# Side-chain swaps in a minibinder against a DUF6978 family protein

Target, a DUF6978 family protein from Lactobacillaceae (possibly one domain of it): MEQTLTQMINDLKKLITNNPDLIELPQHGQKICNHATSNSYEYLVDFTRNGHKVKKFTLQLRDGVNKSQVLIRLDVIGPEHSNPHGNYDYSDKVILTPHIHFADFPDYGVKVAFNLDDPYVKMGLIGDDLDNTKKIVQEFLKKINVANRLSLNIFDPEETSLNV

Starting minibinder, 82 residues: DEVVKFKYFDDEYTFRYLDDGTWYYSEDDDGEWDEVIYRYDAEEDALYYYDLDDDDGWLFLADPGDYGVDFDELLAFYLANQ

The site is rich in lysine and histidine. A target loop carrying H52 and K53 lies against the binder's acidic sheet, while binder F60 forms a backbone hydrogen bond with target G29. Target K31, K56 and R62 pair with binder aspartates.

All structures and outcomes here are computed rather than measured, with effects on binding read from models of the complex. Each variant is built on the reference, the best design so far, and compared with it. Residues belong to the binder unless marked as the target's.

## Variant 1: D34Y/D54N/L59T/Y67I

D34 forms a salt bridge with target K53, and D54 hydrogen-bonds to target H52. L59 rests on target G29 and H52, and Y67 on target V110 and K111.

This variant is predicted to bind about as well as the starting design, which remains the reference. Y34 meets target H52, while N54 and T59 largely withdraw from it. I67 lies against target V70, R73 and V110. New packing may offset the lost polar contacts.

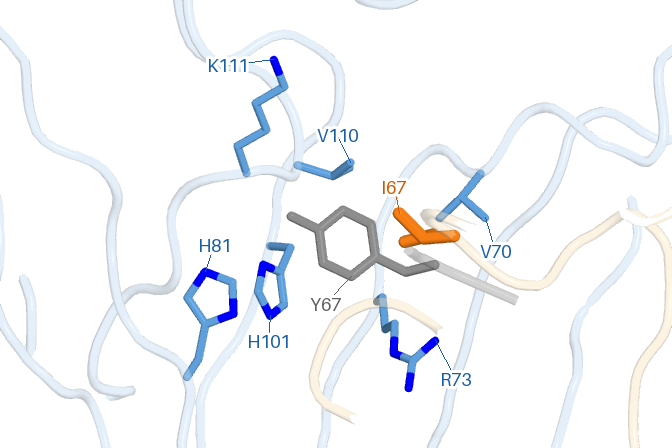
Y67I near target V70, R73, V110 and K111, with the old side chain gray, the new one orange and target residues blue. These views use one predicted model apiece and draw its polar contacts as dashes; the discussion ignores those that don't recur across predictions.

## Variant 2: E27M/E32N/D63R/D66P

E27, in strand 3, hydrogen-bonds to the backbone of target H52 and V54, and E32 grazes target K53. D63 pairs with target K31 and R62, and D66 with target K31.

The predicted verdict is reduced binding, and the swaps are dropped. No reliable pose emerges. Removing acids and placing an arginine by a basic patch probably spoils the charge match, though no single swap can be blamed.

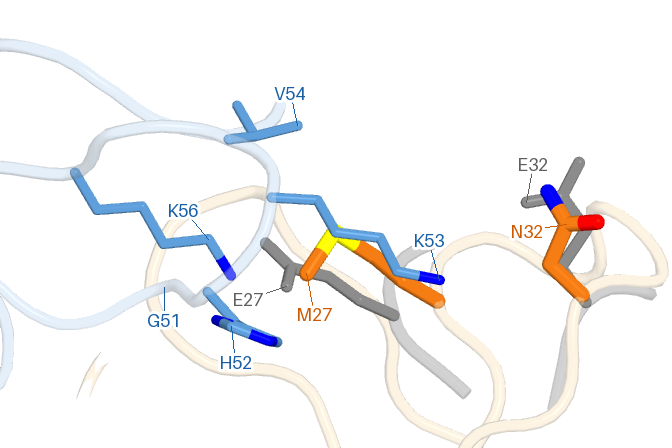
E27M and E32N, laid onto the reference pose, beside target H52, K53, V54 and K56.

## Variant 3: D66Q/N81H

Loop residue D66 forms a salt bridge with target K31. N81, in the helix, has no lasting target contact.

The modelled consequence for complex formation is a large gain, and this becomes the reference. Neither new side chain holds a steady contact. Elsewhere, F9 settles on target V70, Y13 hydrogen-bonds to target N50, and the W58 backbone bonds to target Q30. The benefit may be indirect, and the contacts do not show which swap supplies it.

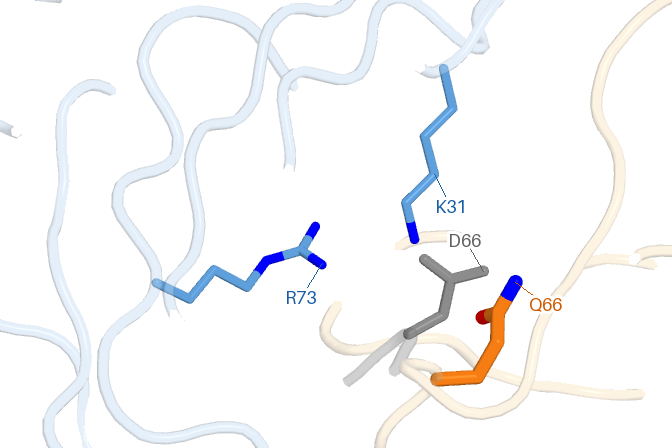
D66Q with target K31 and R73.

## Variant 4: R39A/D51P/L59Q/D63E

R39 makes no steady target contact. D51, in strand 5, hydrogen-bonds to target H52. L59 lies on target G29 and H52, and D63 pairs with target K31 and R62.

This binder is predicted to hold the target far more tightly, and all four swaps enter the reference. P51 sits against target H52, and E63 keeps the salt bridges. Q59 hydrogen-bonds to target H28 and the backbone of target G51. Y13 switches to target K56, while Y25 and E27 close against target K53. Glutamine plausibly satisfies polar groups that leucine cannot, although its contribution is not isolated.

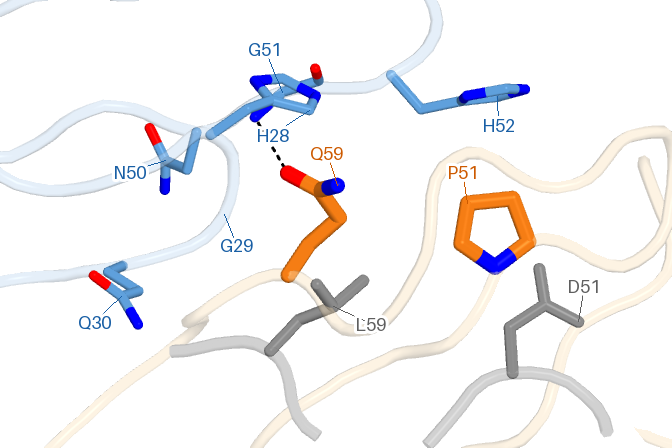
L59Q and D51P near target H28, G29, G51 and H52.

## Variant 5: D34E

D34, in strand 4, lies against target K53 and pairs with its charge.

The computed verdict on D34E is essentially unchanged binding, so D34 stays. E34 makes the same contacts, suggesting that the flexible lysine accommodates either length of acid.

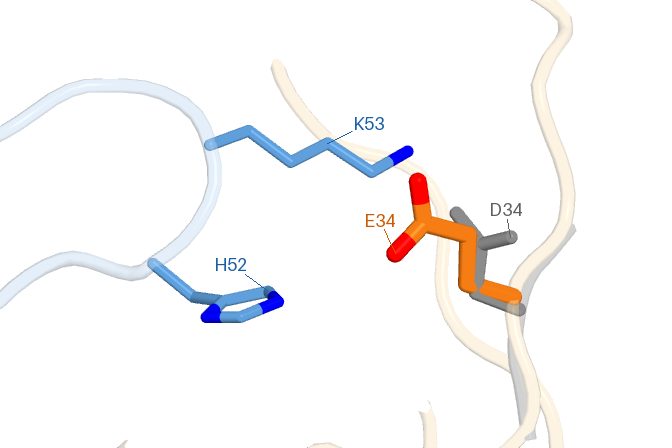
D34E beside target H52 and K53.

## Variant 6: D34K/D54Q

D34 pairs with target K53, while loop residue D54 now only brushes target H52.

For complex formation, the prediction is a large loss, and the reference stands. The model finds no dependable placement. Repulsion between K34 and target K53 is a likely cause, since tyrosine and glutamate are tolerated here in variants 1 and 5, but D54Q may contribute.

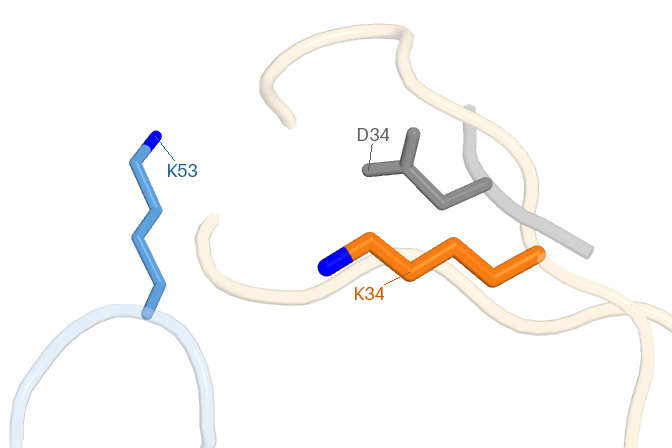
D34K with target K53.

## Variant 7: Y13W

Y13, in strand 2, hydrogen-bonds to target K56.

With Y13W, the binder is expected to bind far more loosely, so tyrosine stays. W13 only skims target N50 and K56. The bulkier indole lacks tyrosine's hydroxyl, which probably serves as the acceptor for the lysine.

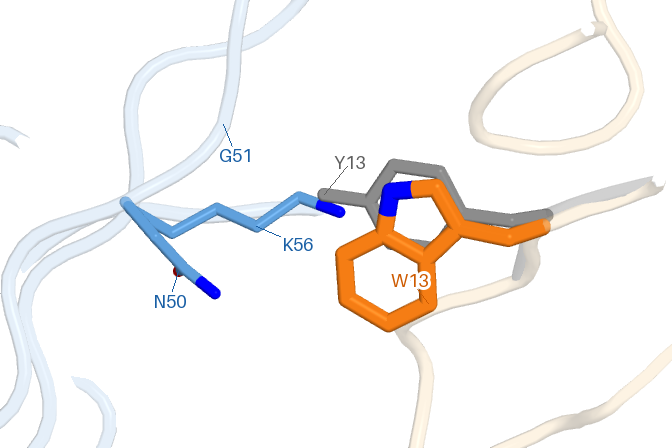
Y13W near target N50, G51 and K56.

## Variant 8: D53S

Loop residue D53 both leans on target H52 and hydrogen-bonds to it.

The verdict on D53S is reduced predicted binding, and it is set aside. S53 keeps a hydrogen bond but loses the packing. D54 moves onto target H52, D56 loses its bond to target H28, and Y25 leaves target K53. A smaller, neutral residue seems to support this loop's arrangement less well.

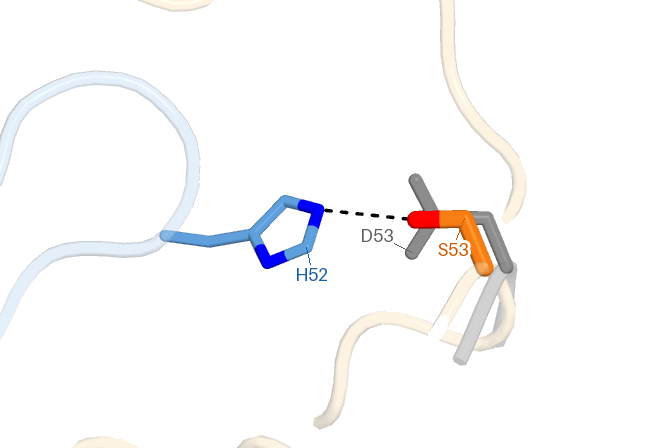
D53S beside target H52.

## Variant 9: E12R/D34Y/D53W/E63D

E12 scarcely reaches target K56. D34 pairs with target K53, D53 bonds to target H52, and E63 bridges to target K31 and R62.

The computed consequence is a large loss, and nothing is kept. The pose is too uncertain to assign contacts. Y34 and D63 each occur in earlier designs that dock, so suspicion falls on the charge reversal at 12 and the bulk at 53, neither tested alone.

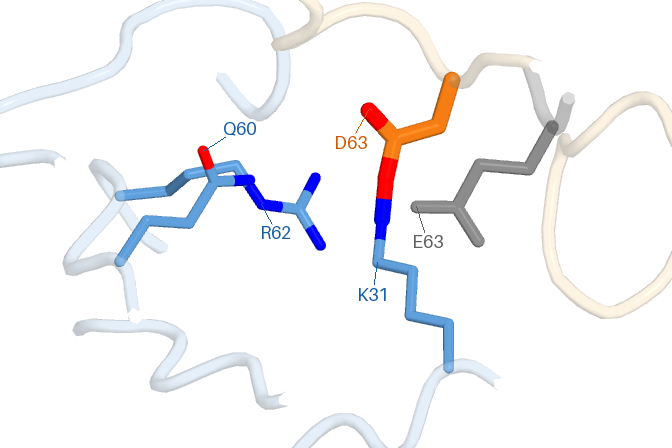
E63D with target K31, Q60 and R62.

## Variant 10: F9D

Loop residue F9 nestles among target V70, R73, H101 and V110.

F9D is predicted to loosen binding greatly, and F9 stays. The pose shifts, with D9 touching target P79, bonding to target H81 and approaching the like charge of target D75. The ring probably covers a partly nonpolar patch that a small acid cannot fill, and repulsion may add to the cost.

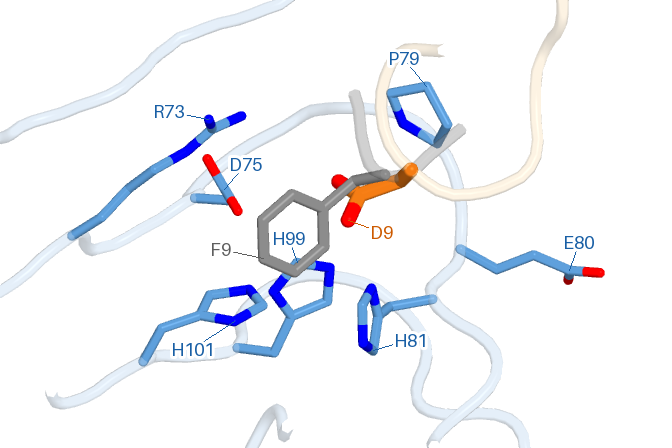
F9D, with the old binder laid onto the new pose, near target R73, D75, P79 and H81.

## Variant 11: P51D

P51 rests against target H52, and this swap restores the starting aspartate.

The modelled verdict is sharply reduced binding, so proline is retained. No trustworthy pose results. The reversal shows that P51 matters in this reference, perhaps by stiffening the approach to the acidic loop that follows. Earlier designs dock with D51, so its effect on the pose seems to depend on context.

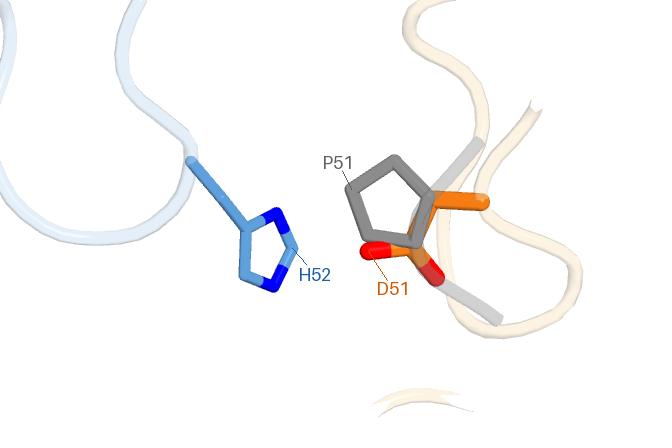
P51D next to target H52.

## Variant 12: F9Y/D10N/Y13A/D28E

F9 covers the patch around target V70. D10 contacts target P79 and H81, close to the like charge of target D75. Y13 and D28 both engage target K56.

The predicted effect on complex formation is a heavy loss, and the swaps are discarded. The binder has no well-defined placement. Any relief from neutralizing D10 may be outweighed by removing the Y13 side chain or adding a hydroxyl to F9, but the causes cannot be separated.

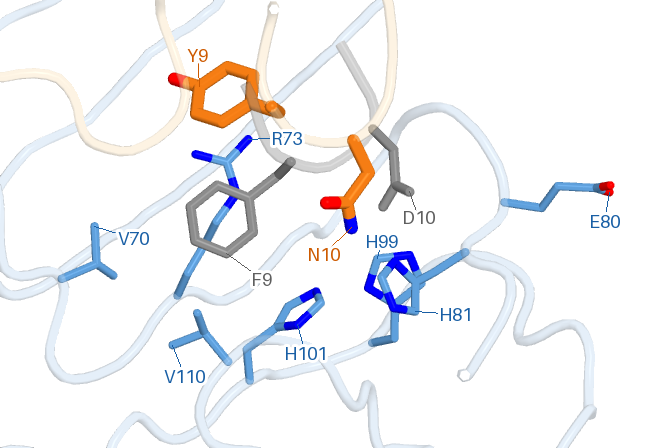
D10N and F9Y, laid onto the reference pose, near target V70, R73, H81 and V110.

## Variant 13: E12V/P51D/D56E/Q59L

E12 grazes target K56, and P51 lies on target H52. D56 hydrogen-bonds to target H28 and H52 and pairs with target K55. Q59 bonds to target H28 and G51.

This combination is predicted to bind far more loosely and is not kept. V12 has no steady contact, and D51 bonds to target H52. E56 loses the salt bridge, L59 offers only packing, and Y13 and E27 lose their links to target K56. The result fits variant 11, and the thinner polar network may also matter.

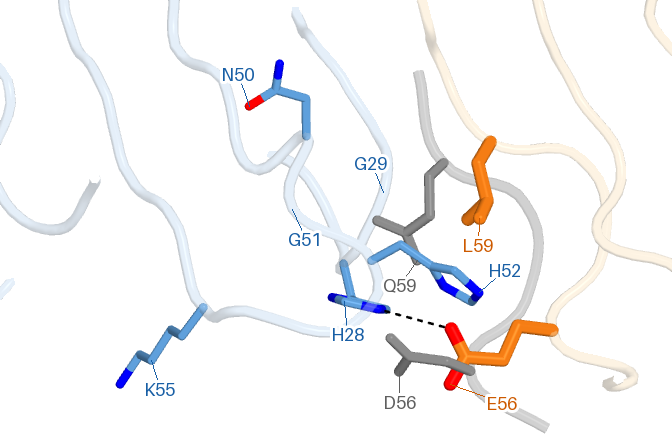
D56E and Q59L among target H28, G29, G51, H52 and K55.

## Variant 14: E32K/D56E

The E32 backbone bonds to target K53, while loop residue D56 links target H28, H52 and K55.

The computed verdict is much weaker binding, leaving the reference in place. K32 keeps the backbone bond and E56 keeps its polar partners, though D28 loses its salt bridge to target K56. These modest changes hardly explain the size of the drop. A positive charge near target K53, or extra length at 56, could be responsible.

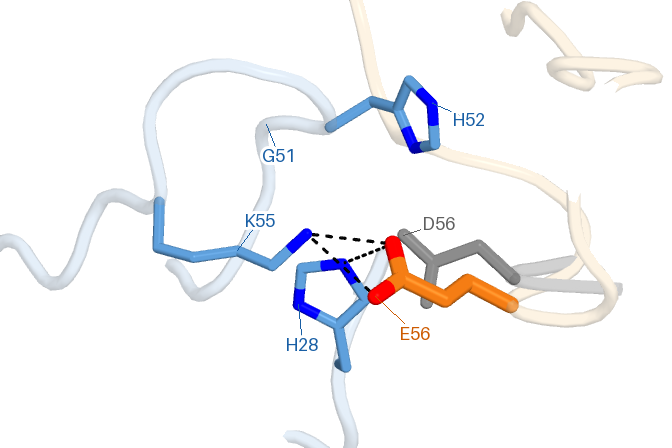
D56E with target H28, G51, H52 and K55.

## Variant 15: D28E/D56S

D28 pairs with target K56, and D56 engages target H28, H52 and K55.

The modelled consequence is a large loss, and neither swap is carried forward. E28 preserves its salt bridge, but S56 hardly reaches the two target histidines and has no link to target K55. E27 also loses its pairing with target K56. Serine's shorter reach and lack of charge are the likelier cause, though not isolated.

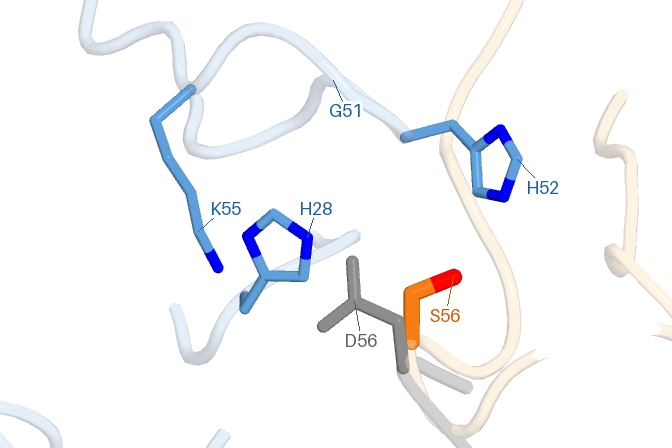
D56S with target H28, G51, H52 and K55.

## Variant 16: G68K

G68, in the helix, has no stable contact with the target.

With G68K, the binder is predicted to bind more tightly, and it becomes the reference. K68 itself only brushes target S68. Q66 now hydrogen-bonds to target K31 and Q60 and lies against target R62. Meanwhile, E63 loses its bridge to target R62, and Y8 its bond to target Q60. Replacing a flexible glycine may steady the helix and reposition the preceding loop.

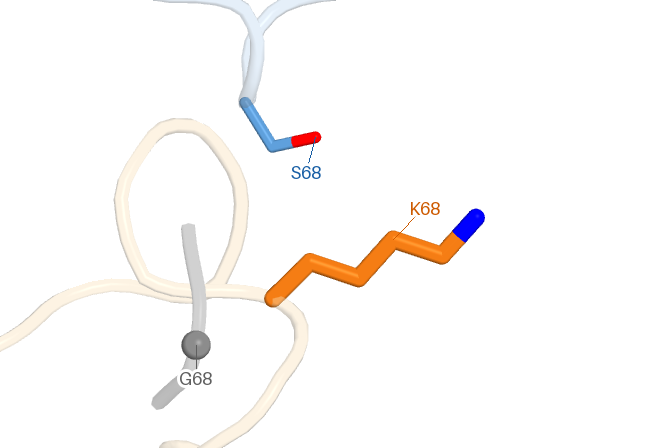
G68K, with the old binder laid onto the new pose, beside target S68.

## The resulting design: R39A/D51P/L59Q/D63E/D66Q/G68K/N81H

Variant 16 is the best overall, with a confidently modelled interface and far better predicted binding than the start.

Final sequence: DEVVKFKYFDDEYTFRYLDDGTWYYSEDDDGEWDEVIYAYDAEEDALYYYPLDDDDGWQFLAEPGQYKVDFDELLAFYLAHQ

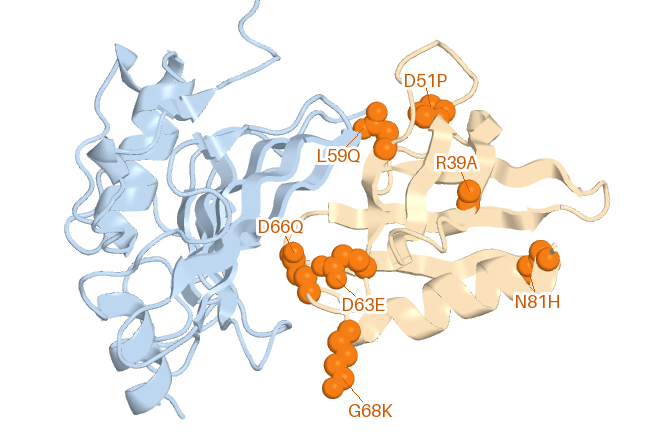
The whole final complex, with the target pale blue, the binder pale orange and side chains that differ from the start as orange spheres.

## What this target wants from a binder

The predictions favor an acidic face around the target loop from G51 to K55. P51 and D53 meet target H52, and single swaps support both. D56 links target H28, H52 and K55 and appears preferable to glutamate or serine, although it is never changed alone. E27 holds the target loop's backbone, and position 34 accepts either acid opposite target K53.

Beyond that loop, the models favor phenylalanine at 9 against target V70 and V110, and tyrosine at 13 for target K56. F60 supplies backbone pairing with target G29. Glutamines at 59 and 66 add hydrogen bonds, though both arrive with other swaps, and lysine is favored over glycine at 68.

The predictions argue against an acid at 9, tryptophan at 13, aspartate at 51 and serine at 53. Less directly, they disfavor new positive charges facing target K31, K53 or K56, since every variant carrying one is predicted to bind more weakly.